A minibinder against an L,D-transpeptidase catalytic domain

The starting design was a 70-residue minibinder that lay across its target, an L,D-TPase catalytic domain-containing protein, making contact through three helices and a loop. All structures described here were computed, and every verdict on binding came from assessing those models, with nothing measured.

Target sequence: MTKYVNDNKIKSPTSFLLTTDLKAKQTYVFEDNKGTWKELYRWPSTIGAPVTPTITGTFHISGRKPSFGTDRYQVKHATRIKDGYYYHSVLYDPSGVRIIDDRLGEALSHGCIRLAPEHAKWIYDNILDGTTVLIH

Starting binder sequence: QPDLSFLSEELQDNLFQMLSIMPGYENMSFEELKRQFKSALRNDGITEKPTDEQLRRAFEYELRQVEAAR

The binder's first helix ran between two groups of target residues, with F16, L19 and S20 facing the target's H110 and C112, and Q17, M18 and I21 facing the region around its F68. The loop that followed touched the target's R72, Y73, L91 and H110. The second helix made polar contacts with the target's K65 and its G69 to D71 stretch, while the third reached its H110 and V51. Each candidate carried a single change to the running best, which at first was this design.

The first candidate, E62F, can be thought of as a predicted downgrade to binding. In the binder's third helix, E62 had formed a hydrogen bond with the target's H110. A phenyl ring cannot make that bond, which may explain the loss, although the variant could not be placed reliably on the target.

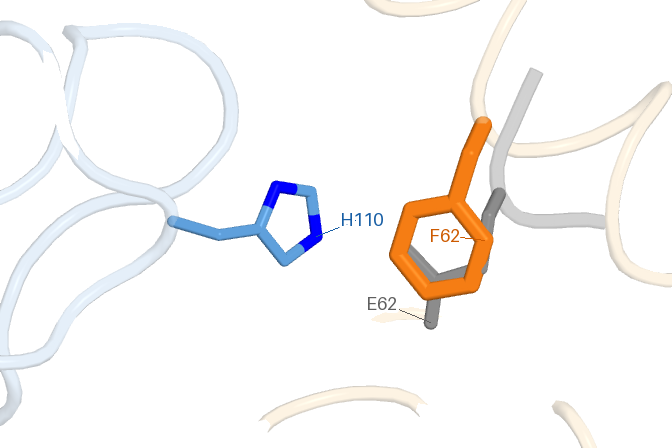
E62F is shown beside the target's H110, with the old side chain gray, the new one orange and target residues blue, as in all the close-ups. Only one of the repeated predictions is pictured each time, with dashes for its possible hydrogen bonds; only those that persist from model to model count as bonds in the text.

The complex between the target and the Q36H variant was predicted to hold together less tightly than the running best. From the second helix, the binder's Q36 had hydrogen-bonded to the target's T70 and the backbone of D71 while resting against R72. Histidine is also polar, but its shorter, stiffer side chain may not reach the same partners. The model left its position uncertain.

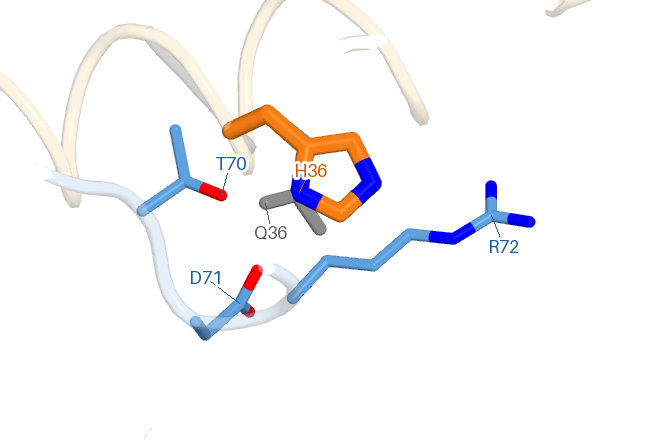
Q36H is shown with the target's T70, D71 and R72.

Y25N made predicted binding weaker. Y25, in the loop after the binder's first helix, had leaned against the target's H110. Asparagine offers much less surface to a histidine ring than tyrosine does, a plausible cost, though no dependable arrangement of the complex emerged to confirm it.

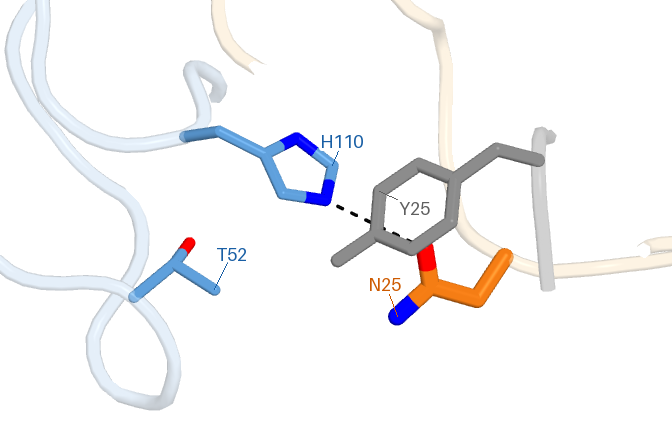
Y25N is shown near the target's T52 and H110.

Versus the running best, I21T was expected to bind far worse. The binder's I21, on the first helix, had nestled among the target's F68, G69, Y73, V75 and L91, a largely nonpolar patch. Threonine keeps the branched shape but is smaller and carries a hydroxyl. Its placement was unresolved, but it probably filled the space poorly and brought a polar group where hydrocarbon was preferred.

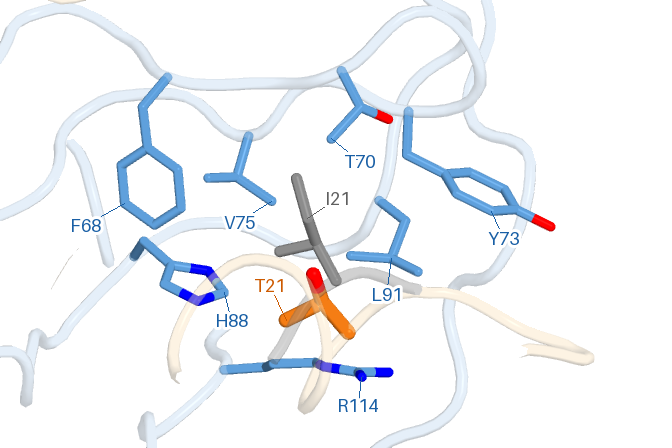
I21T is laid onto the earlier design's pose, among the target's F68, Y73, V75, H88 and L91.

When the binder was modified through S20M, its predicted affinity fell sharply. S20, also on the first helix, had sat against the target's C112, with its backbone hydrogen-bonded to R114. The methionine variant gave no trustworthy docked structure. A long side chain may simply have been too much for a spot where the helix came so close to the target.

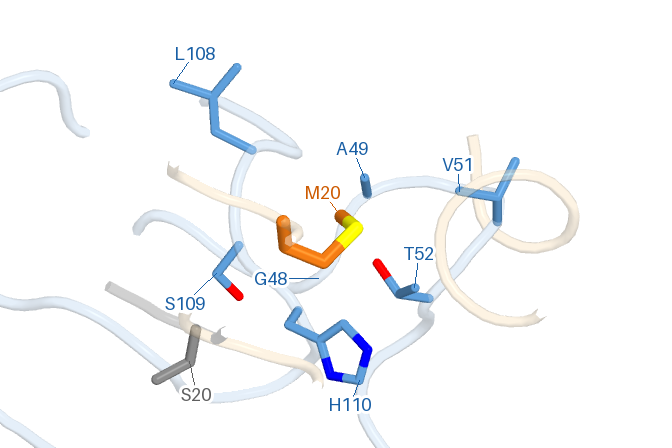
S20M is laid onto the earlier design's pose, near the target's V51, T52, S109 and H110.

F16M counted as a predicted upgrade to binding. On the binder's first helix, phenylalanine had touched only the target's H110, whereas methionine kept that contact and also reached G84, Y85, G111 and C112. The unbranched chain apparently settled into a recess that the phenyl ring had left unused. This candidate became the running best.

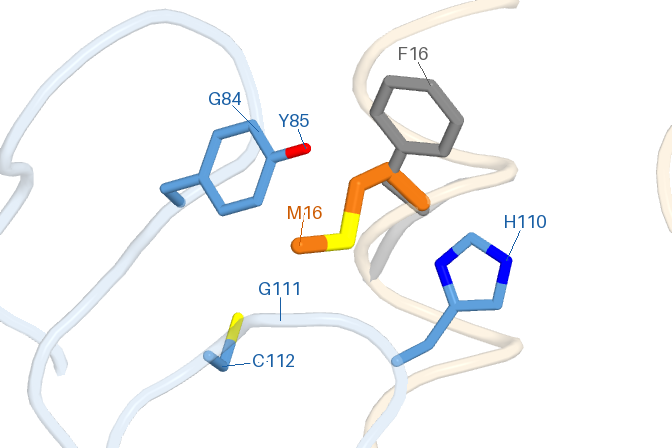
F16M is shown with the target's G84, Y85, H110, G111 and C112.

The complex with the N43H variant was predicted to be about as tight as the running best. The binder's N43, in the second helix, had hydrogen-bonded to the backbone of the target's G69. Histidine gave up that bond and lay against F68 and G69, while the binder's S39 gained contact with the target's T70. The added packing seems to have roughly repaid the lost bond, and the change was not kept.

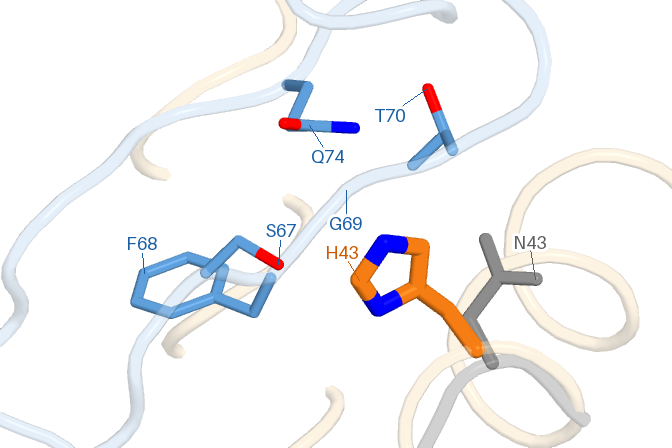
N43H is shown beside the target's S67, F68, G69 and T70.

S20F made binding weaker in the prediction. In the running best, the binder's S20 touched the target's C112 and hydrogen-bonded to its backbone, as well as holding R114 through its own backbone. Phenylalanine has no hydroxyl and needs much more room. The variant's position was uncertain, but the result agreed with methionine's in suggesting a cramped site.

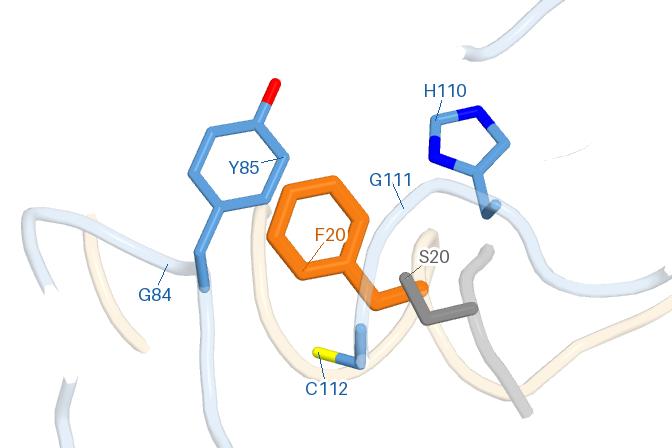
S20F is shown with the target's G84, Y85 and H110 to C112.

Compared with the running best, Q17E was predicted to bind worse. Q17, on the binder's first helix, had hydrogen-bonded to the target's K65 and rested on F68 and Y86. Glutamate kept the packing, formed a salt bridge with K65 and added a hydrogen bond to Y86, so the contacts alone did not explain the decline. One possibility is that shielding a charge from water between aromatic rings cost more than the new bonds returned.

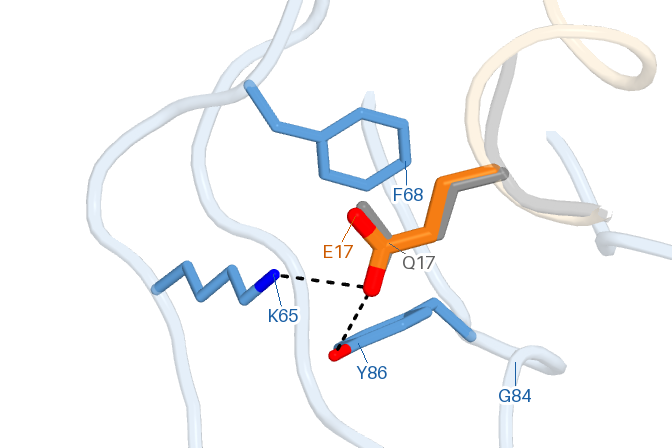
Q17E is shown with the target's K65, F68, G84 and Y86.

With D44K, the binder's computed affinity dropped steeply. D44, in the second helix, had made a salt bridge with the target's K65. The change put a positive charge where a negative one had met that lysine. No reliable complex was obtained, but replacing attraction with repulsion is the natural reading.

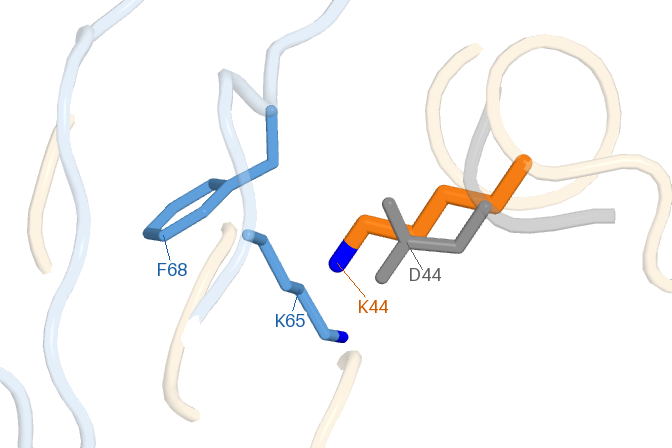
D44K is shown near the target's K65 and F68.

D44Q amounted to a predicted downgrade as well, though a smaller one. Glutamine can hydrogen-bond but is neutral, so it could not reproduce the salt bridge to the target's K65, and this variant also lacked a well-defined placement. Together, the two changes suggested that charge mattered at binder position 44: removing it hurt, and reversing it hurt more.

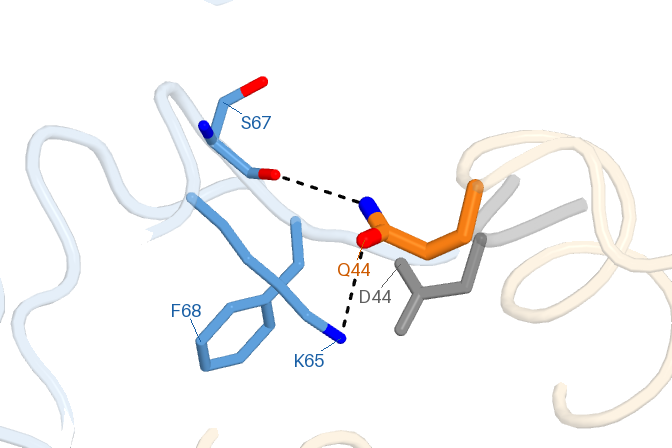
D44Q is shown near the target's K65, S67 and F68.

The target and the S20Q variant were predicted to associate less tightly than the running best. Glutamine spread over the target's H110, G111 and C112 and hydrogen-bonded to the backbones of the latter two, but serine's backbone bond to R114 was gone. Elsewhere, the binder's Q17 and Y25 gained hydrogen bonds to the target's Y86 and H110, while its D13 lost hold of D83 and G84. The larger side chain seems to have shifted the helix, making local contacts at the expense of the overall fit.

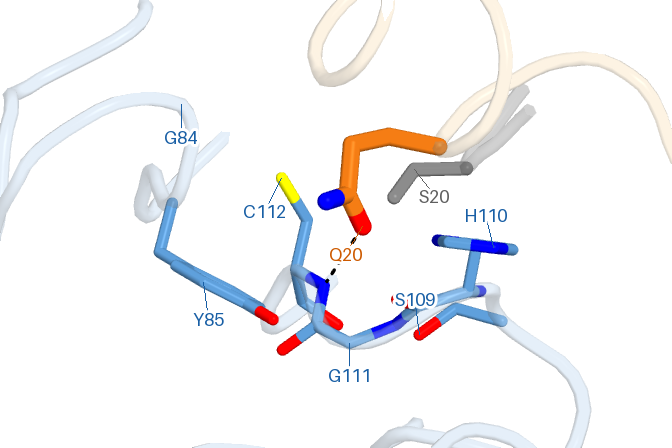
S20Q is shown with the target's G84, Y85 and S109 to C112.

E32L weakened predicted binding. In the running best, E32 of the binder's second helix formed a salt bridge with the target's R72. Leucine merely lay against that arginine, and the binder's M28 lost its own contact with it. The binder's Q17 and Y25 gained hydrogen bonds to Y86 and H110, and its Q36 added packing on T70, but these apparently did not make up for the charge pair.

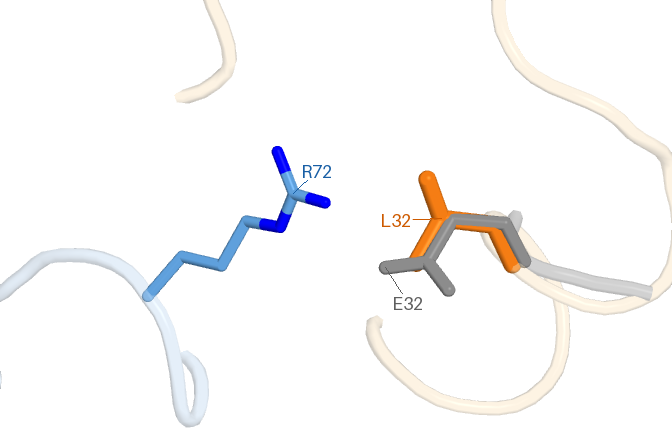
E32L is shown beside the target's R72.

Against the running best, E32Y was also expected to bind worse. Tyrosine can in principle stack on an arginine, but it lacks the negative charge that had paired the binder's E32 with the target's R72, and the model could not seat this variant with any certainty. Both replacements pointed to a preference for an acid here.

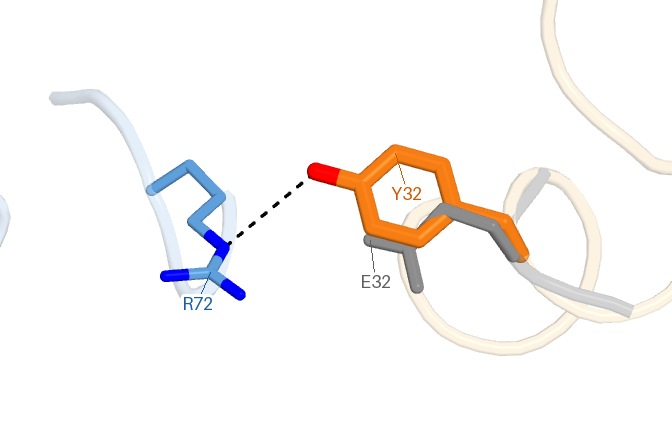
E32Y is shown beside the target's R72.

Y25N was then made in the design carrying M16, and predicted affinity fell again. The binder's Y25 had still been resting on the target's H110, and the asparagine variant once more had no convincing placement. Methionine at position 16 had evidently not made the loop's aromatic contact dispensable.

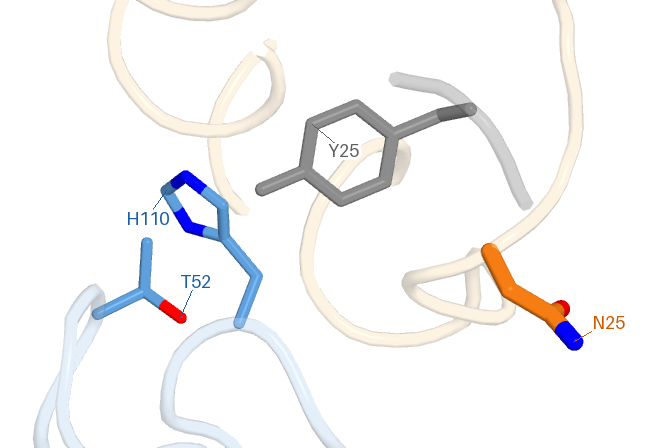
Y25N is laid onto the earlier design's pose, near the target's T52 and H110.

Q17F can be regarded as a predicted upgrade to binding. The binder gave up glutamine's hydrogen bond to the target's K65, but the ring packed against K65, F68 and Y86 and extended to V75, A78, H88 and C112. The binder's N14 and M18 also met F68, and its S20 gained a hydrogen bond to the backbone of H110, although M16 lost touch with Y85 and I21 with Y73. Read alongside Q17E, this suggested a mostly nonpolar pocket in which filling space was worth more than bonding to the lysine. The design with M16 and F17 became the running best.

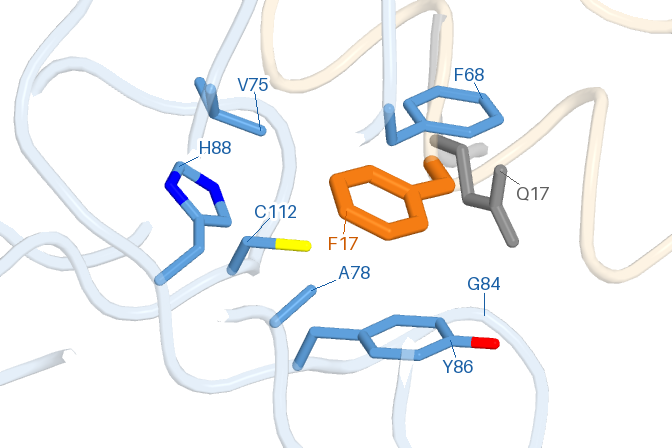
Q17F is shown among the target's F68, V75, A78, Y86, H88 and C112.

The complex with the Q36R variant was predicted to be far looser than the running best. The binder's Q36 had been touching and hydrogen-bonding to the target's T70 and bonding to the backbone of D71. Arginine is longer and would bring a positive charge near the target's R72, though the modelled structure was too uncertain to show a cause. Since histidine had also fared worse, the reach and bonding pattern of the glutamine amide probably mattered.

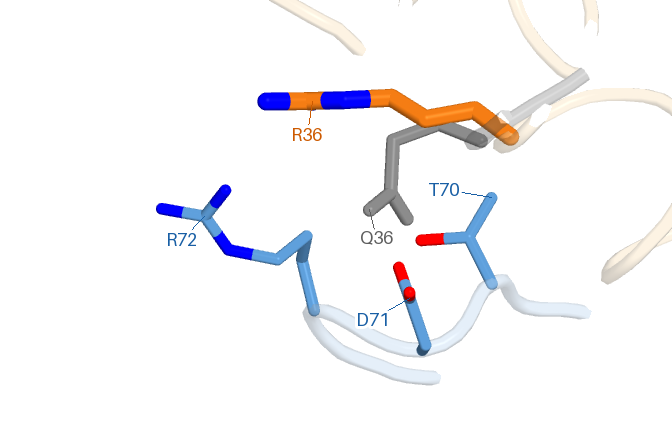
Q36R is shown with the target's T70, D71 and R72.

S20F, now made alongside F17, left predicted binding much weaker. The binder's serine had been hydrogen-bonding to the target's backbone at H110, G111 and C112, and through its own backbone to R114. Phenylalanine packed on G84, Y85, H110 and C112, but its only hydrogen bond was a backbone link to H110, and the binder's M16 and L19 both lost contact with that histidine. Gains elsewhere, including a salt bridge from the binder's R35 to the target's D71, did not compensate. The ring appears to have displaced its neighbors while sacrificing serine's close bonding.

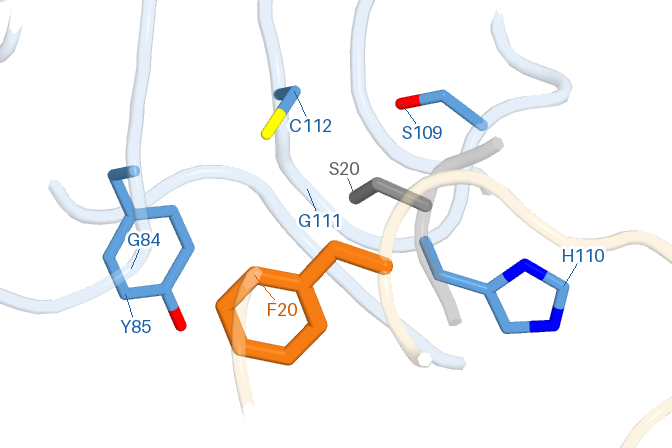
S20F is shown with the target's G84, Y85 and S109 to C112.

Versus the running best, M16H was predicted to bind far better. By this stage the binder's M16 touched only the target's H110. Histidine packed against G84, Y85 and H110, and hydrogen-bonded to Y85 and to the backbones of G84 and H110. The binder's S20 also gained a hydrogen bond to S109, and its I21 traded contact with G69 for H88. The recess seems to have offered polar partners that neither phenylalanine nor methionine could satisfy and that a compact ring bearing nitrogens could. The change was kept.

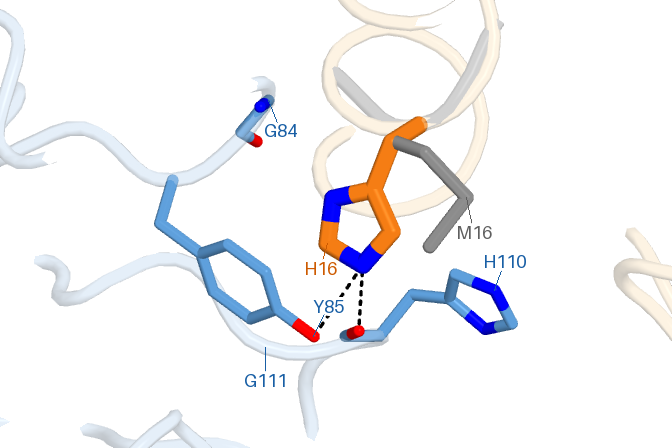
M16H is shown with the target's G84, Y85, H110 and G111.

The best design overall thus differed from the start by F16H, reached by way of methionine, and Q17F. It was predicted to bind far better than the starting design, and its interface was modelled with confidence.

Final binder sequence: QPDLSFLSEELQDNLHFMLSIMPGYENMSFEELKRQFKSALRNDGITEKPTDEQLRRAFEYELRQVEAAR

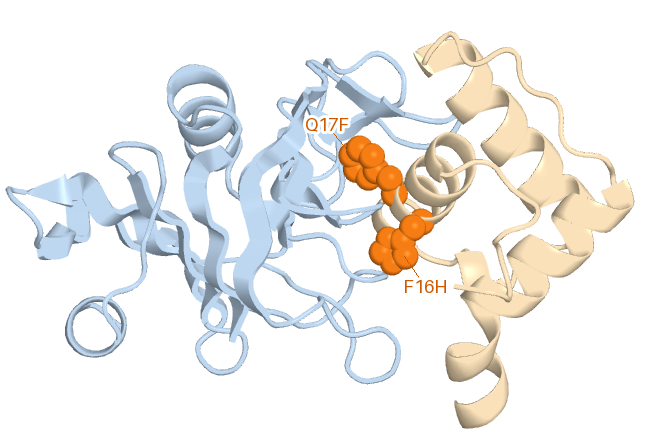
The whole final complex is shown with the target pale blue, the binder pale orange and the side chains that differ from the start as orange spheres.

For this target, the predictions favored a first helix that matched each neighboring site with a different kind of side chain. Binder position 16 did best with histidine, hydrogen-bonding among the target's G84, Y85 and H110. Position 17 favored an aromatic ring in the pocket lined by F68, V75, Y86 and H88, and position 21 a hydrophobic side chain beside it. Position 20 favored a small serine against the backbone of H110 to C112, where every larger residue tried did worse.

Around that core, the models preferred acids at binder positions 32 and 44, facing the target's R72 and K65, glutamine at 36 for T70 and D71, and tyrosine at 25 and glutamate at 62 for H110. Position 43 accepted either asparagine or histidine. The predictions argued against bulk at 20, a charge at 17, a smaller polar residue at 21 or 25, and neutralizing or reversing the salt bridges at 32 and 44. Extra contacts were no guarantee of better predicted binding, and seemed to help most when they suited the local chemistry and left the helix well seated.